# Nanobody Replacements Against a DUF3263 Domain-Containing Protein from Gordonia

Target, the DUF3263 domain-containing protein from Gordonia (possibly one domain of it), numbered sequentially: MNDATELVAYAESWYRYGGGDPDDILVRFGLTEVAYFTRLREALSTDTTLDPAVRDAIDEVASRRIDAGPGHAMPA

Starting nanobody, also numbered sequentially, and the first parent: QVQLVESGGGLVQAGGSLRLSCAASGSIFGILGMGWYRQAPGKQRELVAAIMSDGDTPYADSVKGRFTISRDNAKNTVYLQMNSLKPGDTAVYYCNLFQEVRGRFYSYWGQGTQVTVSS

Every structure and outcome below is computed: none of these binders has been made or tested, so effects on binding are predictions.

## Trial 1: L32I, E100I and R104K

The parent takes three replacements: L32I in the first binding loop (CDR1), and E100I and R104K in the third (CDR3). Does predicted binding improve?

Result: The trio is predicted to impair binding severely, and the parent stays. In the parent, the binder's L32 rests on the target's Y17, E100 forms a salt bridge with R64, and R104 only grazes A68 and H72. The model cannot place the new complex with confidence, so the new side chains have no dependable contacts. One likely factor is that I100 has no charge to pair with R64, though the three replacements cannot be separated.

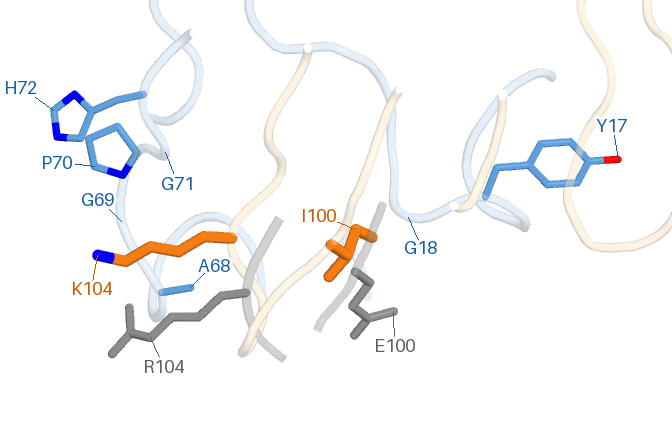
The binder's R104K and E100I near the target's Y17, G18, A68, G69, P70, G71 and H72, with old side chains gray, new ones orange and target residues blue. These views use one predicted model apiece and draw its polar contacts as dashes; the discussion ignores those that don't recur across predictions.

## Trial 2: S53D, P58H and F105Y

S53D and P58H fall in the second binding loop (CDR2), F105Y in CDR3. What does the set do to the parent?

Result: Binding is predicted to stay about the same, so the parent is kept. D53 grazes the target's Y17 just as S53 does. H58 settles against S13 and W14, where P58 makes only slight contact with W14. Y105 keeps F105's contacts with G18 and R65, adds A68, and gains a hydrogen bond between its own backbone and that of H72. The contacts do not explain why these additions bring no predicted gain.

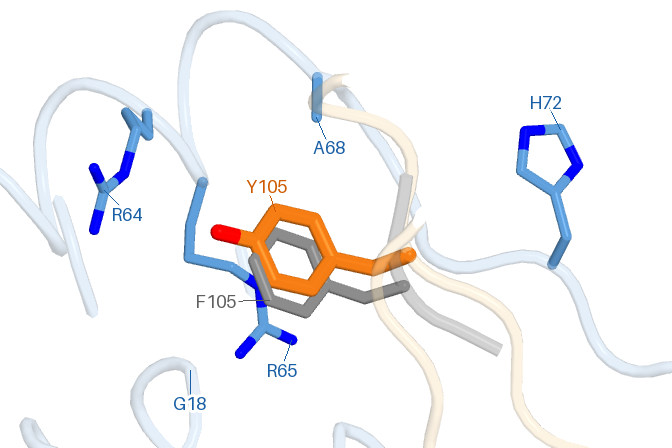
The binder's F105Y beside the target's G18, R64, R65, A68 and H72.

## Trial 3: P58K

One replacement is made in CDR2 of the parent: P58K. Better or worse?

Result: P58K is predicted to improve binding by a wide margin, and it is carried forward in the new parent. P58 only brushes the target's W14. K58 lies against W14 and Y17 and forms hydrogen bonds with S13, including one to its backbone. Elsewhere, the binder's D56 gains a salt bridge with R16. The likely reason is that K has a long side chain ending in a polar, charged group, which P lacks.

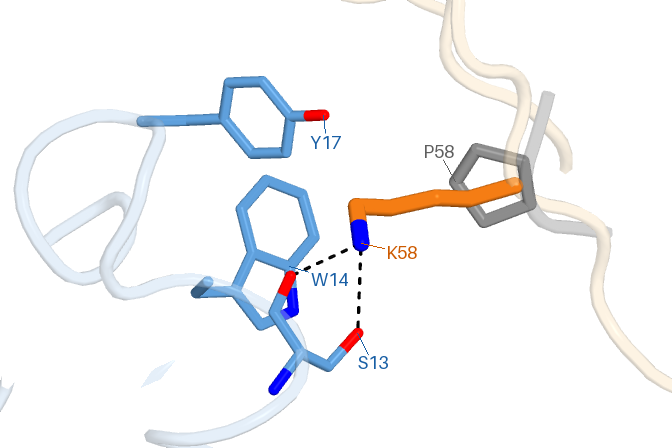
The binder's P58K with the target's S13, W14 and Y17.

## Trial 4: F98E

In CDR3, the parent's F98 becomes E. Does an acidic residue serve here?

Result: This replacement is predicted to impair binding badly, and the parent stands. F98 nestles against the target's G20, D21 and P22, while E98 leaves the model without a trustworthy placement. A plausible reason is charge: E98 would bring a negative group close to the target's negative D21.

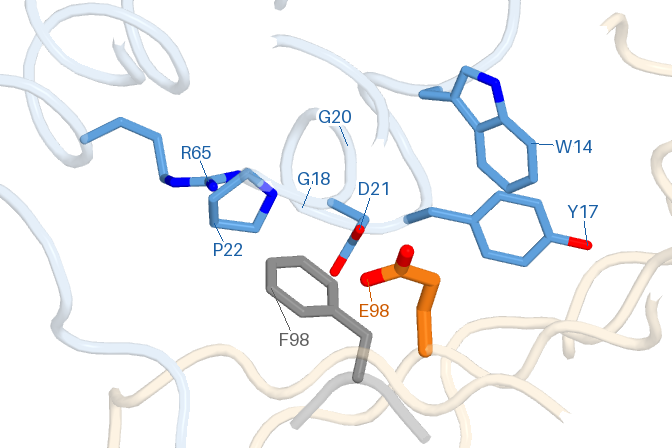
The binder's F98E and the target's W14, Y17, G18, G20, D21, P22 and R65.

## Trial 5: D54N and Y108F

D54N in CDR2 and Y108F in CDR3 are tried together. Can the parent spare a charge and a hydroxyl?

Result: The pair is predicted to impair binding, and neither replacement is kept. D54 forms a salt bridge with the target's R16 and a hydrogen bond with Y17, but N54 merely grazes Y17. Y108 sits against M74, a contact F108 does not hold. The binder's L32 also leaves Y17, L47 leaves W14, and D56 trades its salt bridge with R16 for contact with Y17. S107 gains a hydrogen bond to the backbone of D23 and rests on that residue. N54 is neutral, which would account for its lost salt bridge, but not for how much each replacement costs.

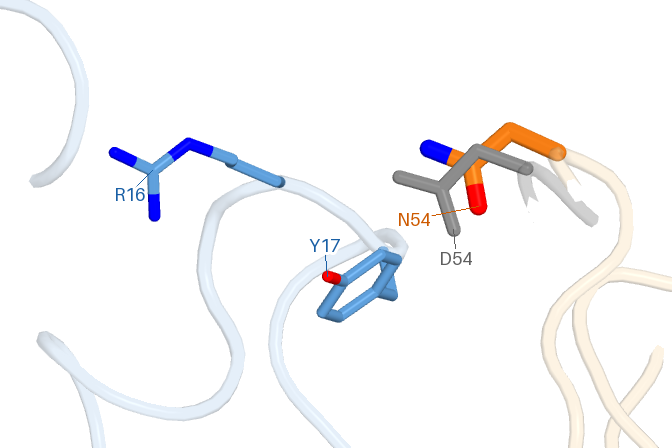
The binder's D54N near the target's R16 and Y17.

## Trial 6: A50L, F98L and R104K

A50L lies in CDR2, F98L and R104K in CDR3. How does the parent fare with all three?

Result: Together they are predicted to improve binding, and all three join the new parent. A50 has no steady contact, whereas L50 lies against the target's W14 and Y17. L98 touches only D21, less than F98 did. K104 forms a hydrogen bond to the backbone of A68 and rests on A68 and G71. The binder's F105 also reaches P22, and Y106 reaches G71. Against that, L32 leaves Y17, M52 leaves W14, and D54 loses its hydrogen bond to Y17. A larger nonpolar side chain at position 50 plausibly suits the two aromatic residues, but the gain belongs to the set.

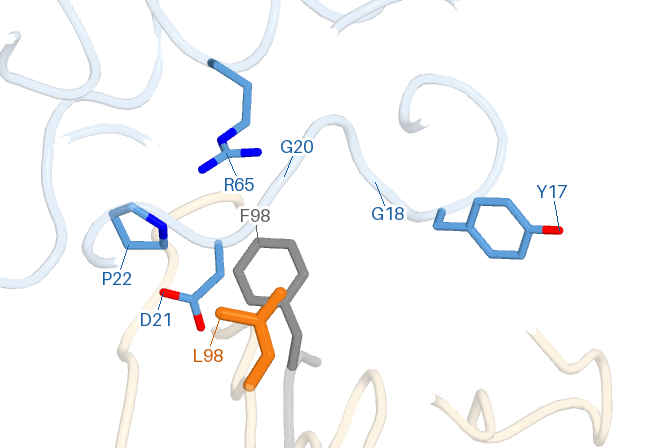
The binder's F98L with the target's Y17, G18, G20, D21, P22 and R65.

## Trial 7: K58H and F105Y

The parent now carries K58 in CDR2 and F105 in CDR3. What if they become H and Y?

Result: Binding is predicted to be much weaker, so the parent is unchanged. K58's hydrogen bonds with the target's S13 and its contact with Y17 disappear, leaving H58 against W14 alone. Y105 retains F105's contacts with G18, P22 and R65. The binder's L50 leaves Y17, and S107 leaves P22. The shorter side chain of H58 may not reach S13 as K58 does.

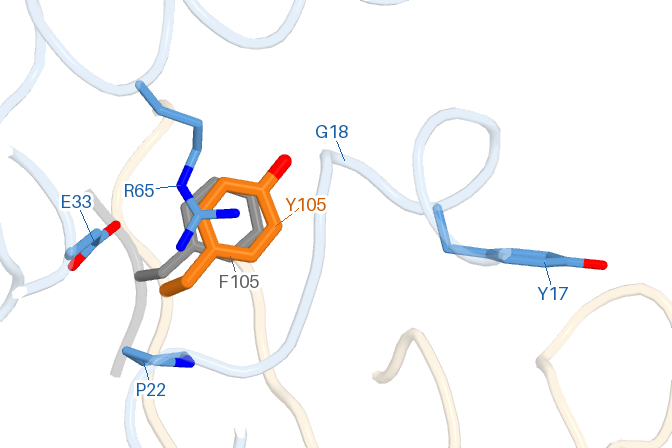
The binder's F105Y beside the target's Y17, G18, P22, E33 and R65.

## Trial 8: T57W and N96Y

Two large aromatic residues enter the parent, T57W in CDR2 and N96Y in CDR3. Do they help?

Result: They are predicted to impair binding heavily, and the parent remains. T57 uses its backbone to hydrogen-bond with the target's Y17, and N96 hydrogen-bonds with D21. With W57 and Y96, no reliable placement emerges. Sheer bulk is a reasonable suspect, though the trial cannot say at which position.

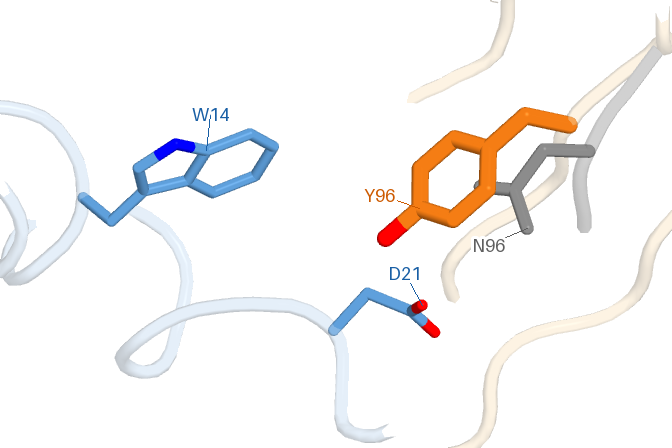
The binder's N96Y and the target's W14 and D21.

## Trial 9: K58H, K104R and F105Y

K58H changes CDR2, while K104R and F105Y change neighboring CDR3 positions. Is the parent better off?

Result: No; a large loss of binding is predicted, and the parent is retained. H58 gives up the target's S13 and W14, though it hydrogen-bonds with Y17 and rests on it. R104 keeps the hydrogen bond to the backbone of A68 and the contact with G71, but no longer lies against A68. Y105 holds the same neighbors as F105: G18, P22 and R65. The binder's D56 gains a hydrogen bond to Y17, while L50 loses Y17 and S107 loses P22. As R and K are both positively charged, the lost bonds to S13 look the more telling change.

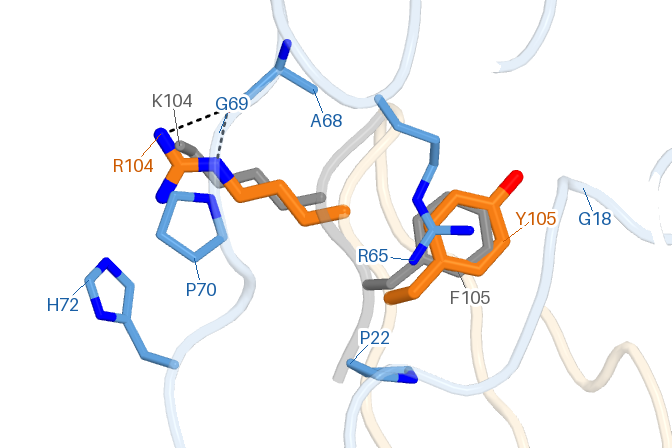
The binder's F105Y and K104R near the target's G18, P22, R65, A68, G69, P70 and H72.

## Trial 10: L50V and N96S

Both replacements shorten a side chain of the parent, L50V in CDR2 and N96S in CDR3. Does the interface tolerate this?

Result: The prediction is a large impairment of binding, and the parent stays. V50 keeps the target's W14 but loses Y17, and S96 has no steady contact where N96 hydrogen-bonds with D21. The binder's K58 loses one of its hydrogen bonds with S13, S107 leaves P22, and D56 comes to rest on Y17. The smaller side chains probably reach less of the target, but their shares of the loss are unknown.

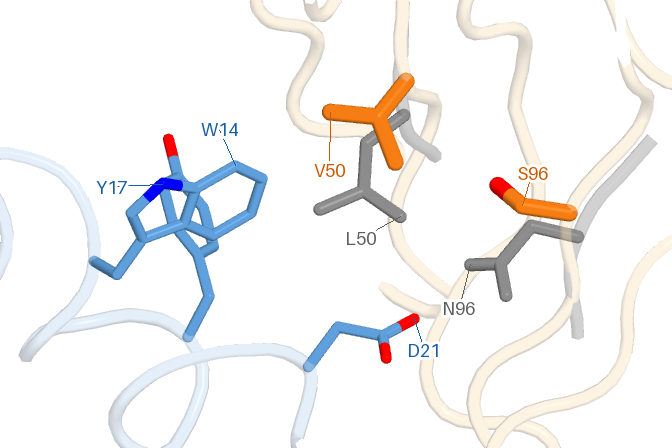
The binder's L50V and N96S with the target's W14, Y17 and D21.

## Trial 11: D56T

In CDR2, D56 of the parent is replaced by T. Is its charge dispensable?

Result: D56T is predicted to impair binding, so D56 is kept. D56 and T56 both only graze the target's Y17, and no other contact changes. The contacts therefore do not explain the result. Losing the negative charge may matter, but nothing here shows it directly.

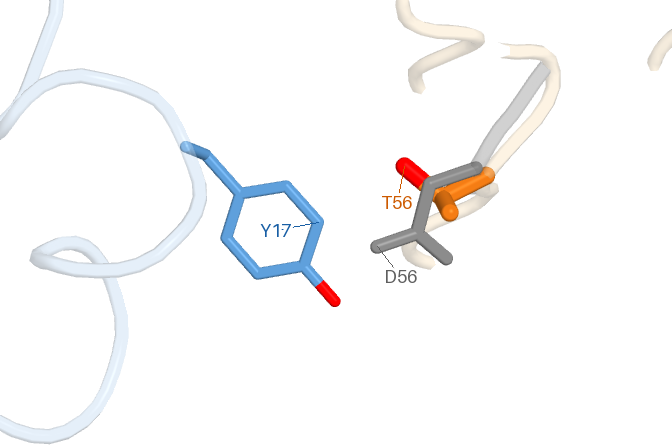
The binder's D56T beside the target's Y17.

## Trial 12: M52L, T57Y and S107Y

M52L and T57Y alter CDR2, and S107Y alters CDR3. What becomes of the parent's binding?

Result: Binding is predicted to suffer greatly, and the parent is not replaced. The whole binder shifts on the target. L52 rests on R16 and Y17, where M52 touches Y17 alone, but Y57 lacks T57's backbone hydrogen bond to Y17. S107 hydrogen-bonds with D21 and lies against P22 and D23; Y107 instead hydrogen-bonds to the backbones of Y17 and G20 and covers Y17, G20, D21 and P22. The binder's K58 loses its hydrogen bonds with S13, and Y37 moves from D24 to W14. D56 gains a salt bridge with R16, and N96 a hydrogen bond with Y17. Y107 is far larger than S107, which may help displace the binder.

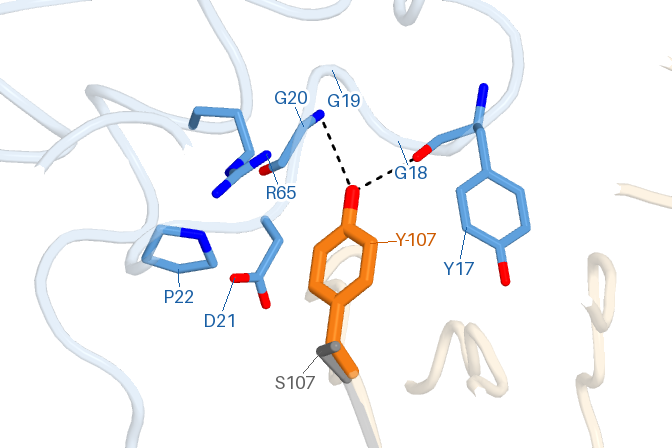
The binder's S107Y near the target's Y17, G18, G19, G20, D21, P22 and R65, with the old binder laid onto the new pose.

## Trial 13: T57Y and N96Y

T57Y in CDR2 and N96Y in CDR3 place a tyrosine at each position. Does the parent accept them?

Result: The pair is predicted to impair binding strongly, leaving the parent as it was. T57's backbone hydrogen bond to the target's Y17 and N96's hydrogen bond to D21 have no dependable counterparts, because the model finds no convincing placement. As with the earlier aromatic pair at these positions, size is the simplest explanation.

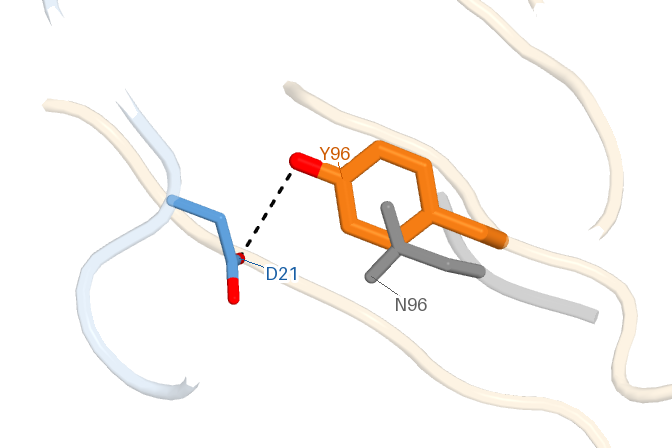
The binder's N96Y and the target's D21.

## Trial 14: T57E, L98F and F105Y

T57E goes into CDR2, and L98F and F105Y into CDR3. Does the parent gain from them?

Result: The set is predicted to impair binding, and the parent holds. E57 makes no steady contact, so T57's backbone hydrogen bond to the target's Y17 is gone. F98 spreads over W14, G20, D21 and P22, where L98 touches only D21. Y105 matches F105 against G18, P22 and R65. In the binder, Y37 gains a hydrogen bond with D24, D54 one with Y17, and M52 contact with W14. However, L47 leaves W14, L50 leaves Y17, and K58 loses a hydrogen bond with S13. Extra aromatic surface at position 98 evidently does not offset the other changes.

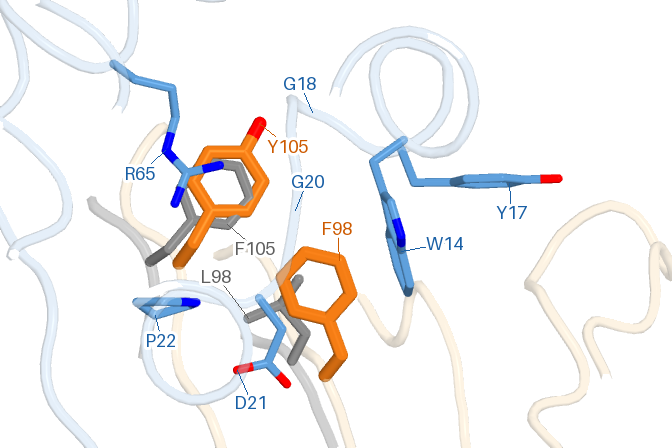
The binder's F105Y and L98F with the target's W14, Y17, G18, G20, D21, P22 and R65.

## Trial 15: D56E, Y106P and S107E

D56E in CDR2 joins Y106P and S107E in CDR3. How does the parent respond?

Result: Binding is predicted to drop sharply, and none of the three is adopted. D56 grazes the target's Y17, Y106 rests on G71, and S107 hydrogen-bonds with D21 while touching P22 and D23. The altered binder has no placement the model trusts. Repulsion between E107 and the acidic D21 and D23 is a likely contributor, but the trial does not isolate it.

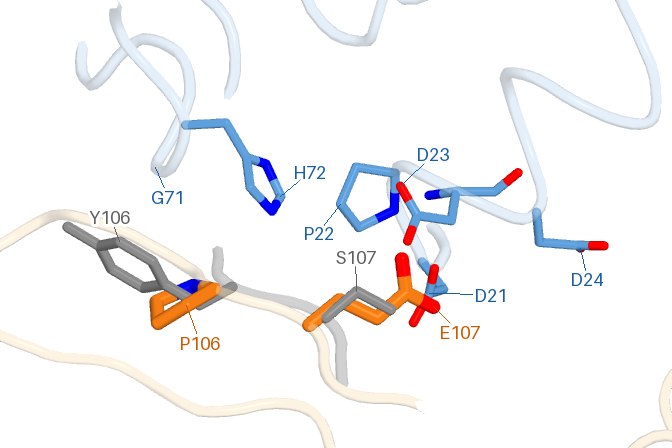
The binder's S107E and Y106P near the target's D21, P22, D23, D24, G71 and H72, with the variant laid onto the earlier design's pose.

## Trial 16: G103S

A single CDR3 glycine in the parent, G103, becomes S. Does so small a replacement matter?

Result: It is predicted to impair binding, so G103 remains. Both G103 and S103 only skim the target's A68; the visible changes are next door. The binder's K104 loses its hydrogen bond to the backbone of A68 and its contact with G71, and F105 leaves G18. S has a side chain where G has none, which may disturb the loop here.

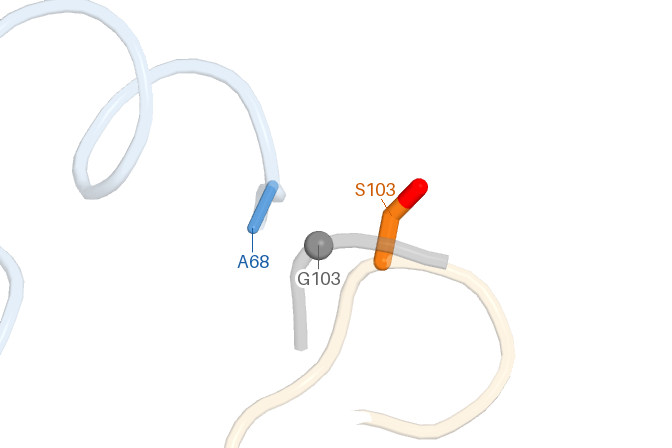
The binder's G103S beside the target's A68.

## Trial 17: K58I and L98F

K58I puts a nonpolar residue in CDR2, and L98F an aromatic one in CDR3. Does the parent improve?

Result: The two are predicted to impair binding by a large margin, and the parent stays. I58 rests on the target's W14 but loses K58's contact with Y17 and its hydrogen bonds with S13. F98 again covers W14, G20, D21 and P22, more than L98 does. The binder's Y37 gains a hydrogen bond with D24, D54 a salt bridge with R16, and M52 contact with W14, while L47 leaves W14, L50 leaves Y17 and S107 leaves P22. The nonpolar side chain of I58 cannot hydrogen-bond with S13, a probable part of the loss.

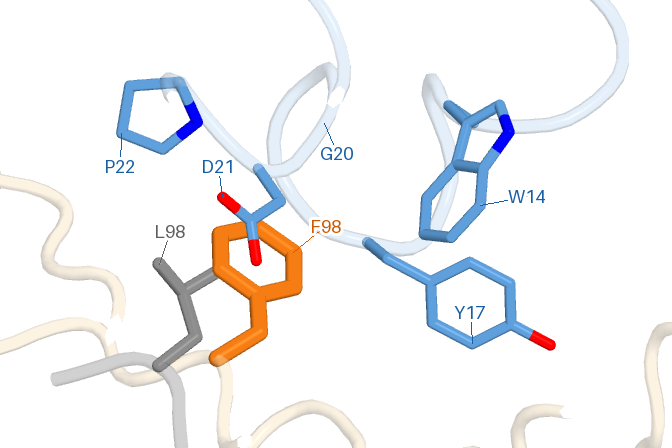
The binder's L98F and the target's W14, Y17, G20, D21 and P22.

## Trial 18: L32Y and G33Y

Neighboring CDR1 residues of the parent both become tyrosine, L32Y and G33Y. Is this an advantage?

Result: The pair is predicted to improve binding, and both replacements pass into the new parent. L32 barely meets the target's Y17 and G18, whereas Y32 lies firmly against them. G33 has no steady contact, and Y33 rests on W14. In exchange, the binder's F105 gives up G18 and P22. The added aromatic surface probably suits W14 and Y17, though the trial does not divide the credit.

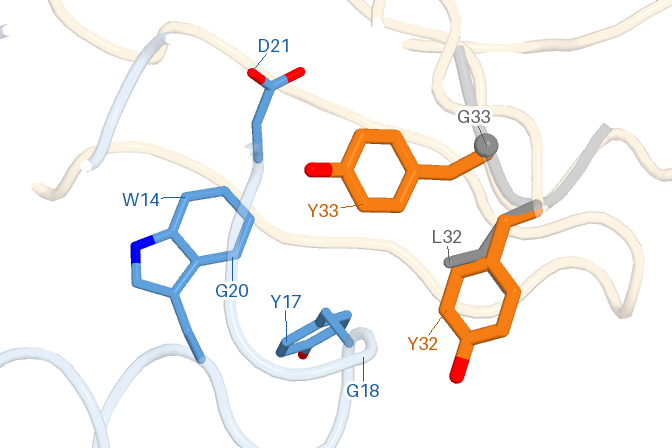
The binder's L32Y and G33Y with the target's W14, Y17, G18, G20 and D21.

## Trial 19: Y33W, D56T and G103A

Y33W alters CDR1, D56T CDR2 and G103A CDR3. Does the parent benefit?

Result: The combination is predicted to impair binding greatly, and the parent is kept. W33 turns from the target's W14 to Y17 and G18, the very residues Y32 then loses. T56 and A103 graze Y17 and A68, as D56 and G103 do. The binder's L50 also leaves Y17, while Q44 gains a hydrogen bond with R28. W is larger than Y, so W33 may crowd out Y32, but the other two replacements may also contribute.

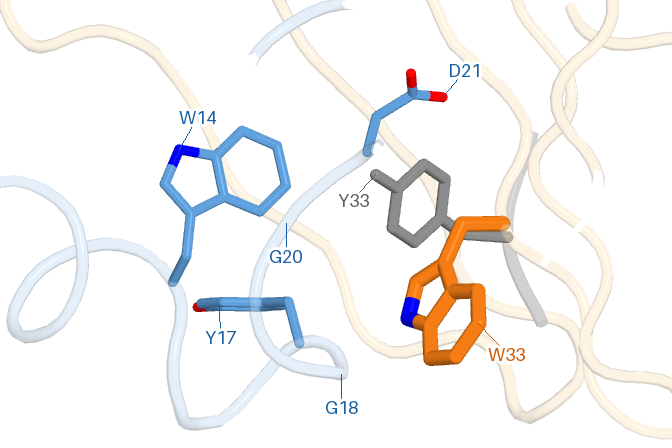
The binder's Y33W near the target's W14, Y17, G18, G20 and D21.

## The final design

The overall best is the parent formed in trial 18. It carries L32Y, G33Y, A50L, P58K, F98L and R104K, and is predicted to bind far better than the start, with a confidently modelled interface.

Final nanobody: QVQLVESGGGLVQAGGSLRLSCAASGSIFGIYYMGWYRQAPGKQRELVALIMSDGDTKYADSVKGRFTISRDNAKNTVYLQMNSLKPGDTAVYYCNLLQEVRGKFYSYWGQGTQVTVSS

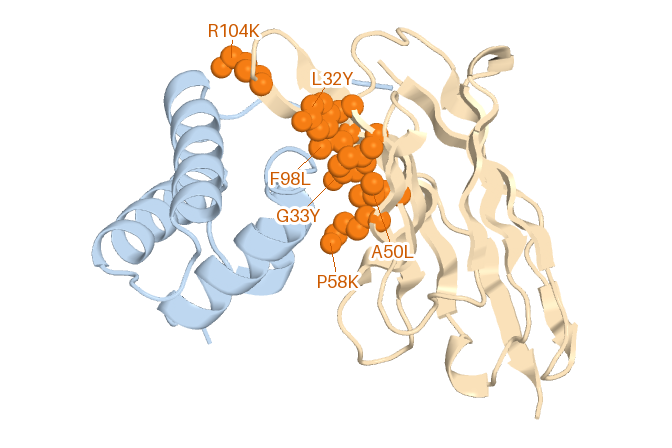
The whole final complex, with the target pale blue, the binder pale orange, and the side chains that differ from the start shown as orange spheres.

## What this target wants from a binder

The predictions favor a binder that covers the target's W14 and Y17 with nonpolar and aromatic side chains. Y32, Y33, L47, L50 and M52 do this in the final design. L at position 50 looks better than the smaller V, and Y at 33 better than W, but both comparisons come from combined replacements.

Position 58 gives the clearest lesson. It wants K, which touches W14 and Y17 and hydrogen-bonds with S13. K was a large predicted gain on its own, and both sets that replaced it with H and the one that used I were predicted to do much worse.

Near the acidic D21 and D23, the predictions favor small polar side chains: N at 96 and S at 107. Sets with Y or S at 96, or Y or E at 107, all fared much worse. At 98, a nonpolar residue is favored and E is clearly disfavored. L sits in the best design, but L against F was never tested alone, and F's wider contacts did not bring better predictions.

At the far edge, K104 suits the backbone of A68, though R was never compared by itself. G103 should stay, since S alone was predicted to weaken binding. D56 should stay too, for reasons its contacts do not reveal. T57 contributes through its backbone, yet every set with W, Y or E there lost that bond or any confident placement. F105Y keeps its neighbors but never appeared in an improved design.

Above all, avoid acidic side chains facing D21 and D23, bulk at 57, 96 and 107, and the loss of K58. More contacts alone do not ensure a better prediction.